Engineer: The target is the ribosomal protein S18 acetylase RimI-like enzyme from Bacillales.

Target sequence: MSTIETRLSLGVDAQQLVDIDNSGIWNDSNAPVELAGKTAEEYALQNPPGTQIVATKDGFVCGYVGFRAPTPLPSNQHVTQLDIGVHPDYQGFGVGRKLIEAAKAYAAEQGKHKLSLRVMATNTKAIAFYQSCGFIEQGRLIDEFYVGGRYVDDIMMYVLL

Starting minibinder sequence: LSPRLKELARQAMEIFAELQALLEAGSKDKARIEELQQRLREVRDAIMATFEKETGKLASFRR

Structure prediction before any mutation:
């Protein structure tokens, strides 16, 4: 029976990871900048092996979650900010939930107190998904982006670990 | 790639090589593994900051 497994990213994952970003999942409703068009080498530079958690199904990399410090301030290092992507052919299989579960466990193991993210108000599917994972809105930047011919709020969400 | 980004990428690869070796060997040295993971995150954060400074673009900006 095929299951979704998670692990740290490896160097060999780079092509499959960049294929997710090049798959058409990013658009004017969920990304304020162009994310497609990277090569595997460019992707690996920006996402070194070991810095993401990947999800696999039947041995194929089908999703990822990445982490970053929200600011360089020492007083802010108890927070990690995540981003997540799931290949369109693997949506609806619980891949995103598995990735969030792994991210919470990983961040807690690293001694983090809070996991945060930012999401465009137009990305209603992702907002509902994050809420189902226990994330709560902590703030909202009104008309923060101009994209797709419209002004879009940037929503900040969090969960305490 | 700029010389600074190339050097940071080299550092990240070096750190990850040791981390991967420890994990594949089933190492019980949790403190060393955590140290390498922290250093790798620091280098990745430096890469992203450098990319942003040199290009004027955010390295990752998924919303």

Analyst: All structures and binding effects here are predicted from computed models, and none is measured.

Engineer: Would Q37M, in the binder's second helix, disrupt binding to the target?

Analyst: Yes, predicted binding weakens, so the starting design remains our reference. Methionine gives up glutamine's hydrogen-bonding amide, but neither design has a dependable placement on the target, so no contact can be blamed.

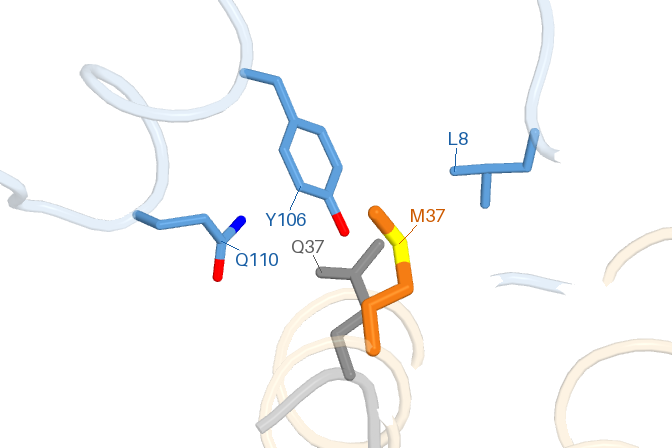
Q37M with target L8, Y106 and Q110, showing the old side chain in gray, the new one in orange and target residues in blue. In every panel, a dashed line is a polar contact in that particular model; some don't hold up in repeat predictions, and the text doesn't count them.

Engineer: How is the thermodynamic favourability of binding affected by R44Y, in the same helix?

Analyst: It is predicted to go down. A flexible, positive side chain becomes a neutral aromatic one. With the docking uncertain before and after, the structural cause stays open.

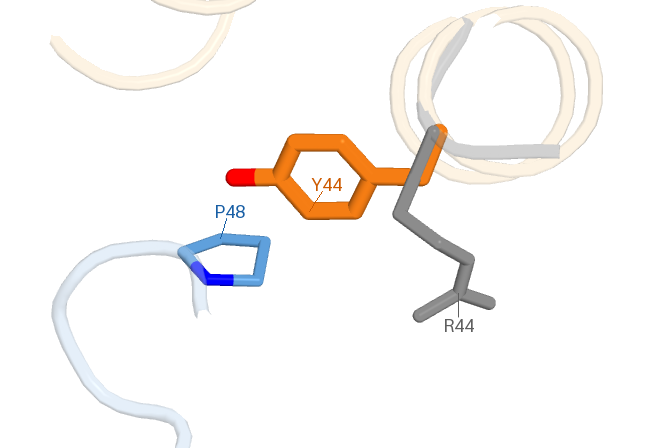
R44Y near target P48, with the old binder overlaid on the new pose.

Engineer: Tell me whether the F61L variant, altered in the binder's tail loop, gains or loses affinity.

Analyst: Neither; predicted affinity is about the same, and F61 stays. Leucine keeps the position hydrophobic without the ring, and the binder still has no well-defined position on the target.

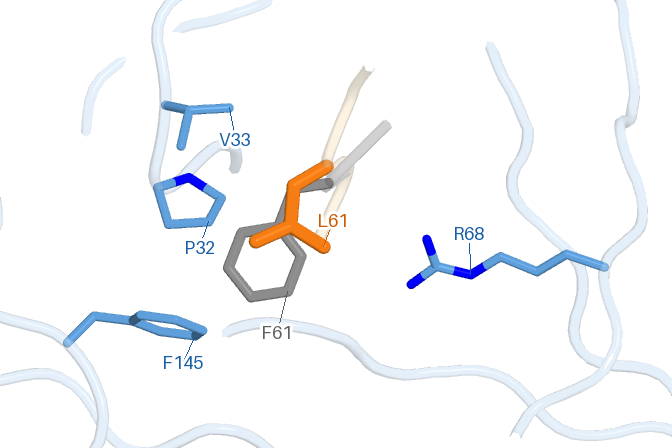
F61L with target P32, V33, R68 and F145.

Engineer: Identify the impact of F51W, late in the second helix, on binding strength.

Analyst: Predicted binding strength increases, and this variant becomes the reference. The binder now takes a credible position, with its W51 against target E42 and L45. The larger indole ring plausibly covers more of that target helix than phenylalanine can.

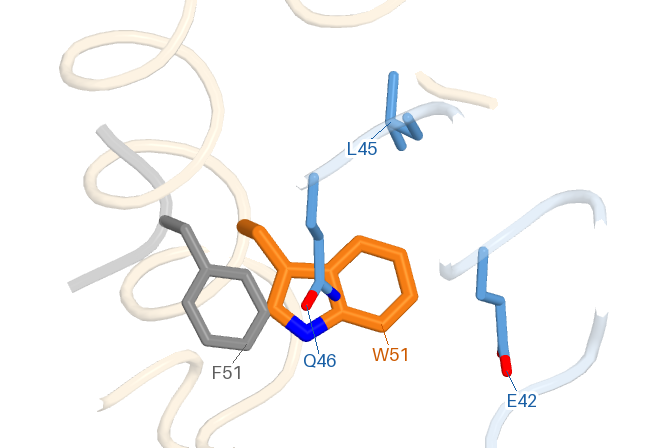
F51W with target E42, L45 and Q46.

Engineer: How do R44K and I47E, both in the second helix, alter the way the binder recognises the target?

Analyst: Predicted recognition worsens sharply. In the reference, binder R44 lies against target P48 and T51 and hydrogen-bonds to the backbone of target F67, while binder I47 meets target L45. The variant cannot be placed reliably. Shortening the hydrogen-bond donor and putting a charge beside leucine could both hurt, but their shares are unknown.

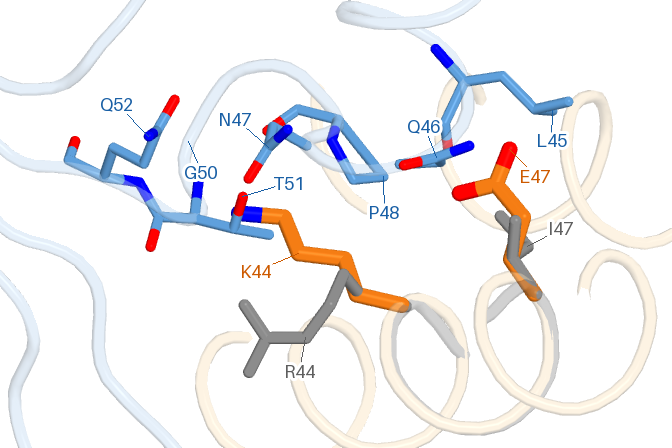
R44K and I47E overlaid on the earlier design's pose, with target L45, P48 and T51.

Engineer: Determine whether binding rises after R62E in the tail.

Analyst: No, it is predicted to fall. Binder R62 forms a salt bridge with target D21, hydrogen-bonds to Y64 and nestles among W26, L35, Y64 and D83. Glutamate would probably be repelled by those aspartates, though the variant's docking is too uncertain to show it.

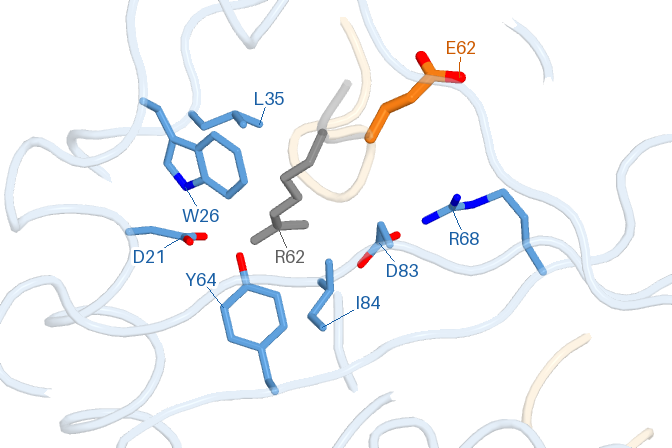
R62E overlaid on the earlier design's pose, with target D21, W26, Y64 and D83.

Engineer: Would F61N, next door, disrupt binding?

Analyst: No, predicted binding looks undisturbed, and the reference stands. Binder F61 rests on target R68, whereas asparagine finds no lasting partner. Elsewhere, the backbone of binder S60 gains a hydrogen bond to target Q46, and binder W51 loses touch with target L45. These changes may roughly cancel.

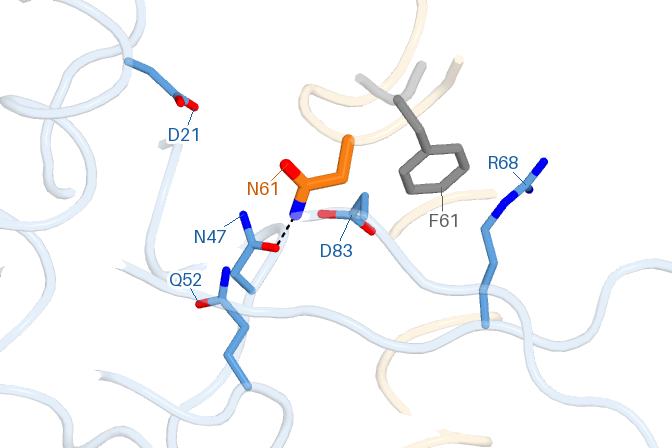
F61N with target D21, R68 and D83.

Engineer: What does A12Y, in the first helix, do to the favourability of binding?

Analyst: It goes down in the prediction. The small methyl group of binder A12 fits against target P48, and with tyrosine the complex loses its clear arrangement. The likely reading is that this spot has too little room for a ring.

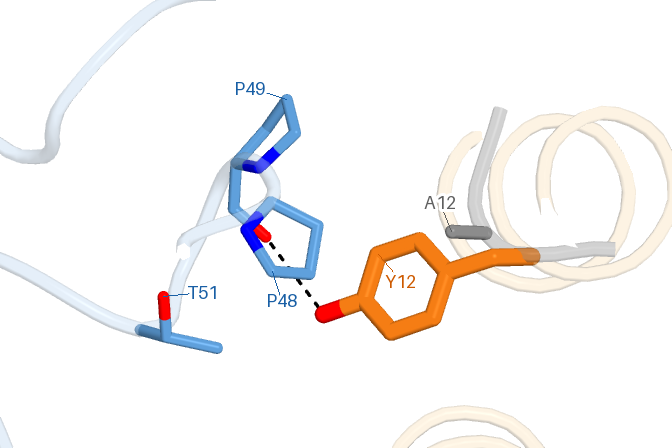
A12Y with target P48, P49 and T51.

Engineer: Does the variant with A59Y and R62N in the tail gain or lose affinity?

Analyst: It loses a great deal of predicted affinity. Binder A59 only grazes target Q46, and tyrosine adds considerable bulk there. Asparagine lacks the charge and reach that binder R62 uses at target D21 and Y64. Either swap could contribute, and the variant offers no trustworthy geometry to separate them.

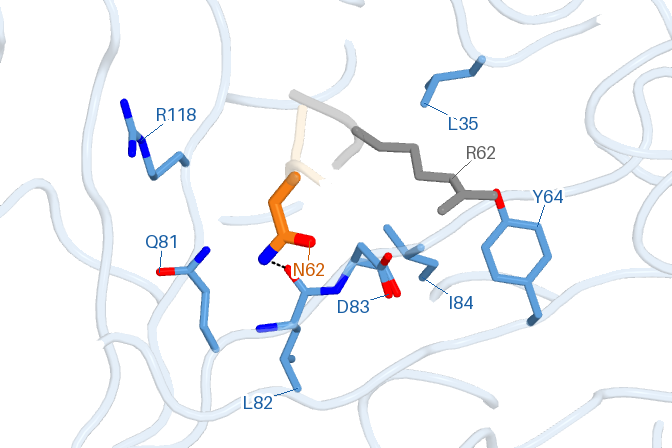
R62N with target L35, Y64 and D83.

Engineer: What is the impact of I47V, in the second helix, on binding strength?

Analyst: Computed binding strength decreases. Binder I47 touches target L45, and with valine the docking becomes uncertain. Valine is also branched and hydrophobic but is a carbon smaller, which suggests that reach matters here as well as greasiness.

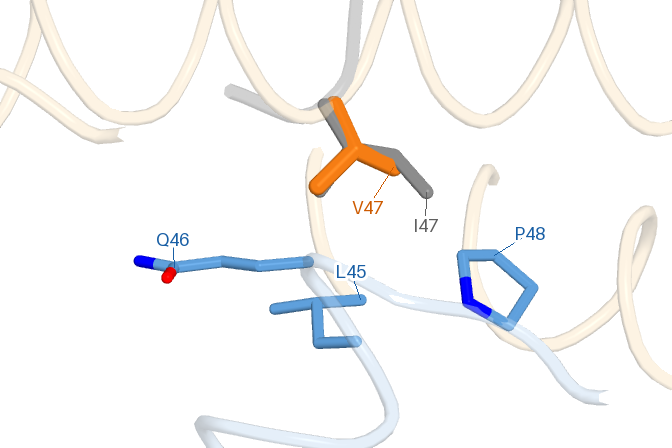
I47V with target L45, Q46 and P48.

Engineer: How do L1I and R62A, at opposite ends of the binder, alter recognition?

Analyst: Modelled recognition becomes much worse, with no settled binding arrangement. Binder L1 leans on target L45, and isoleucine branches closer to the backbone, which may spoil that fit. Alanine removes the group that binder R62 extends toward target D21 and Y64. The loss cannot be assigned to either swap alone.

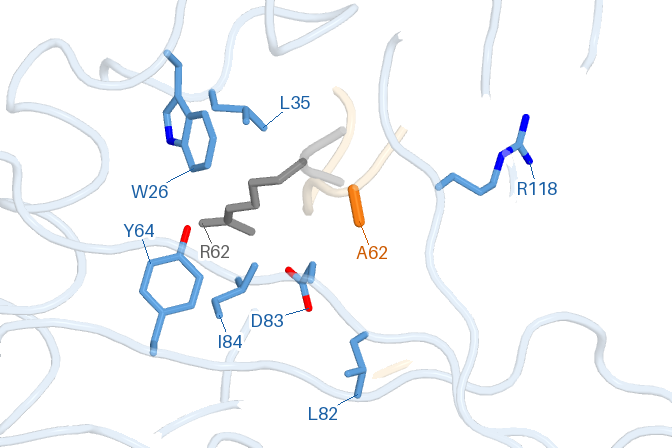
R62A with target W26, L35, Y64 and D83.

Engineer: Does binding rise after R41Y, in the second helix?

Analyst: Yes, predicted binding rises greatly, making this the reference, with W51 retained. Binder R41 hydrogen-bonds to target Y106 and Q110 but sits near the positive K112. Tyrosine instead lies against target T51 and F67, so it probably both relieves repulsion and improves packing. Binder M48 also picks up target Q46, while binder W51 loses its contact with target L45.

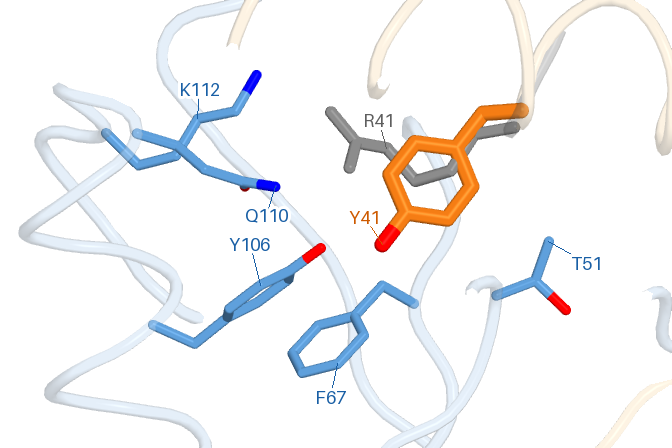
R41Y with target T51, F67, Y106, Q110 and K112.

Engineer: Would E34R in the second helix, together with R62F in the tail, disrupt binding?

Analyst: No, the pair enhances predicted binding, and both swaps enter the reference. Binder R34 keeps glutamate's contact with target Q110 and adds a hydrogen bond to the backbone of target E109. Binder R62, by now paired with target D83, gives up that salt bridge, and F62 merely brushes target P32 and R68.

Elsewhere, binder Y41 reaches target Y106 and the binder's A59 backbone bonds to target K38, while binder Q37 loses its hydrogen bond to target Q110. The contacts suggest a benefit at position 34, but no variant isolates it.

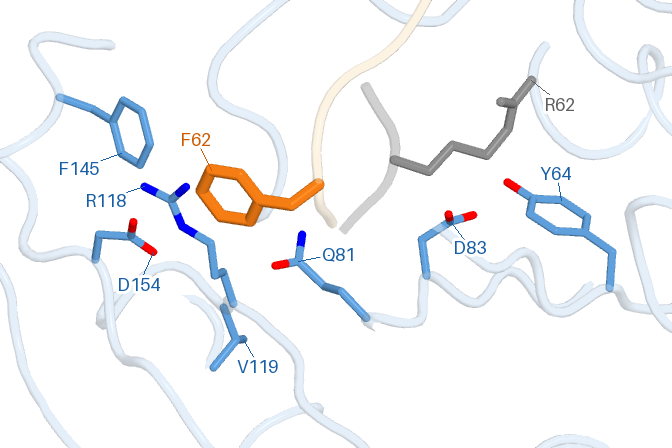
R62F with target Y64, Q81, D83 and R118.

Engineer: How is the favourability of binding affected by F61K and F62R?

Analyst: It is computed to go up, and this becomes the reference. Binder F61 lies on target P32, V33 and L35. K61 instead makes a salt bridge with target D21, hydrogen-bonds to Y64, sits against Y64 and D83, and bonds through its backbone to target R68. The restored binder R62 lies near that same R68, a potential repulsion.

The backbone bond to target K38 shifts from binder A59 to L58, and binder S60 gains one to target Q46. Lysine seems to fill the acidic site that binder R62 occupied earlier, though the gain belongs to the pair.

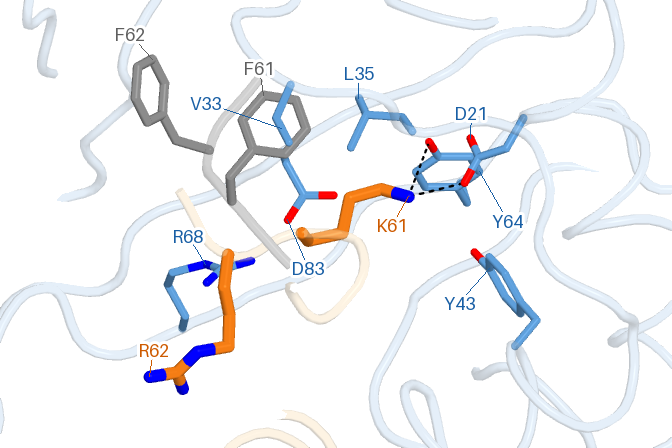
F61K and F62R with target D21, Y64, R68 and D83.

Engineer: Tell me whether R44K on its own gains or loses affinity.

Analyst: It loses predicted affinity, so arginine stays. Lysine still touches target P48 and T51 but misses the hydrogen bond to the target's F67 backbone. Binder Y41 gains a bond to the target's T51 backbone, while binder M48 loses target Q46 and binder L58 loses its bond to target K38. Since tyrosine also fares worse here, arginine's long reach and guanidinium group probably matter beyond charge alone.

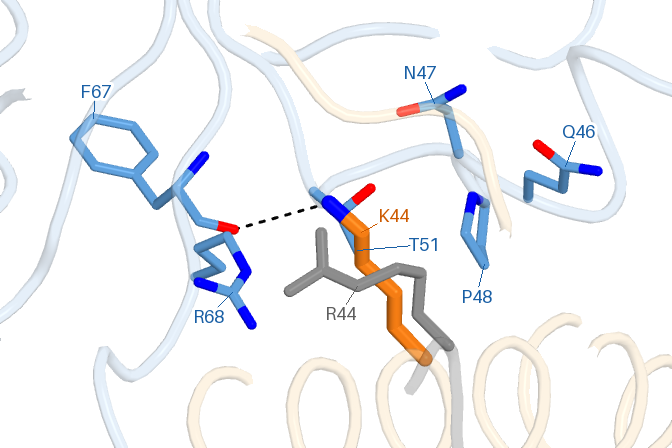
R44K with target P48, T51 and F67.

Engineer: Identify the impact of F16Y in the first helix, combined with I47T in the second.

Analyst: Predicted binding strength decreases. Binder F16 spans target L10, P49 and G50, and tyrosine loses L10. Binder T47 still meets target L45, but with a smaller, more polar side chain, and binder K61 loses its hydrogen bond to target Y64. Each swap puts a hydroxyl into a largely nonpolar contact, which may explain their combined cost.

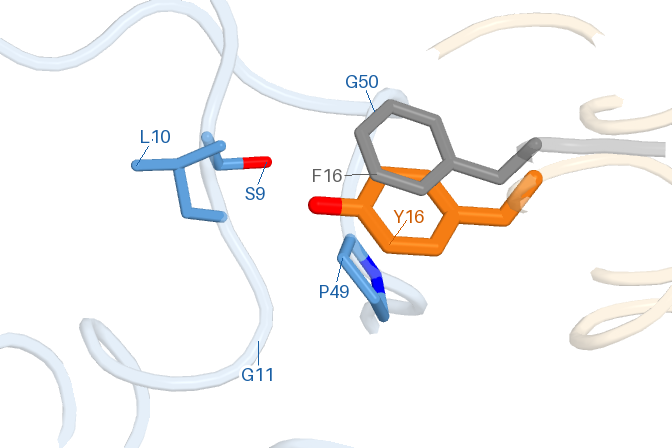
F16Y with target L10, P49 and G50.

Engineer: How do R34K and Q37T, in the second helix, alter recognition?

Analyst: Predicted recognition is essentially unchanged, so the reference holds. Both new side chains still touch target Q110, but the hydrogen bonds from binder R34 to the target's E109 backbone and from binder Q37 to target Q110 disappear. The contacts do not explain why that costs so little.

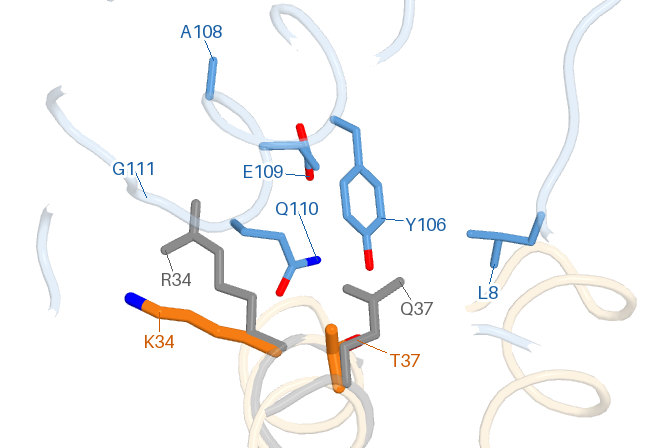
Q37T and R34K with target Y106, E109 and Q110.

Engineer: Determine whether binding rises after M48H in the second helix and R63F at the tail's tip.

Analyst: Yes, it is predicted to rise, and both swaps are kept. Binder H48 preserves methionine's contact with target Q46 and adds a hydrogen bond to its backbone. Binder R63 touches target P32 and forms a salt bridge with D154, but lies near the positive R118. F63 instead covers the target's hydrophobic P32, V33 and L35.

Binder A59 now meets target Q46, and binder S60 bonds to target R68. The backbone bonds from binder L58 and S60 to target K38 and Q46 go, as does the packing of binder K61 against target Y64. Both swaps look chemically suitable, and neither can take sole credit.

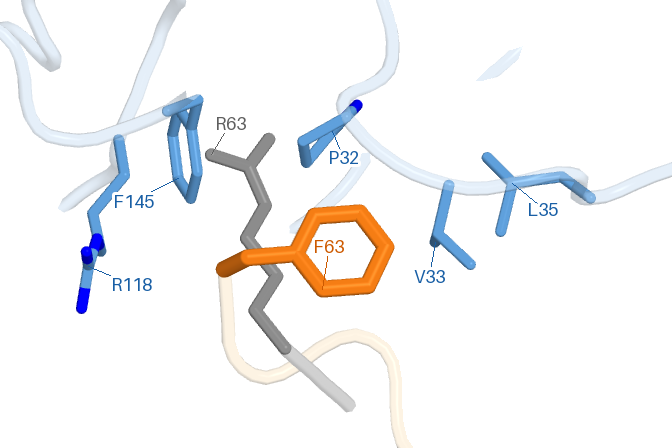
R63F with target P32, V33, L35 and R118, with the old binder overlaid on the new pose.

Engineer: Which design is best overall?

Analyst: That last variant, which is predicted to bind far better than the start. It carries E34R, R41Y, M48H, F51W, F61K and R63F, with position 62 back at arginine.

Final sequence: LSPRLKELARQAMEIFAELQALLEAGSKDKARIRELQQRLYEVRDAIHATWEKETGKLASKRF

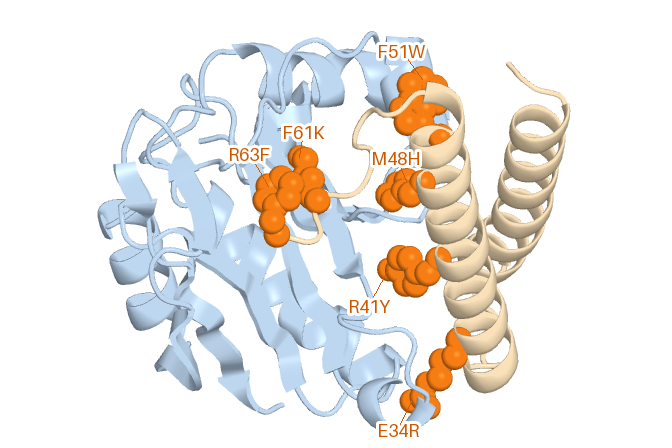
The whole final complex, with the target pale blue, the binder pale orange and side chains that differ from the start as orange spheres.

Engineer: What does this target want from a binder?

Analyst: The predictions favor a second helix with aromatic anchors: binder Y41 against target T51, F67 and Y106, and binder W51 against target E42, L45 and Q46. They also favor arginine at binder position 44, bonding to the target's F67 backbone, and isoleucine at 47, beside target L45. Single swaps support all of these. On the first helix, they favor a small residue at 12 and, less certainly, phenylalanine at 16.

In the tail, paired swaps point to a positive side chain reaching target D21 and D83, finally supplied by binder K61, and a hydrophobic ring over target P32, V33 and L35, supplied by binder F63. Binder H48 and R34 add hydrogen bonds to the target backbone, although positions 34 and 37 tolerate some change.

The predictions argue against bulk at binder position 12, lysine or tyrosine at 44, and smaller or polar residues at 47. They also discourage a positive charge beside target K112 and a negative one facing target D21 and D83.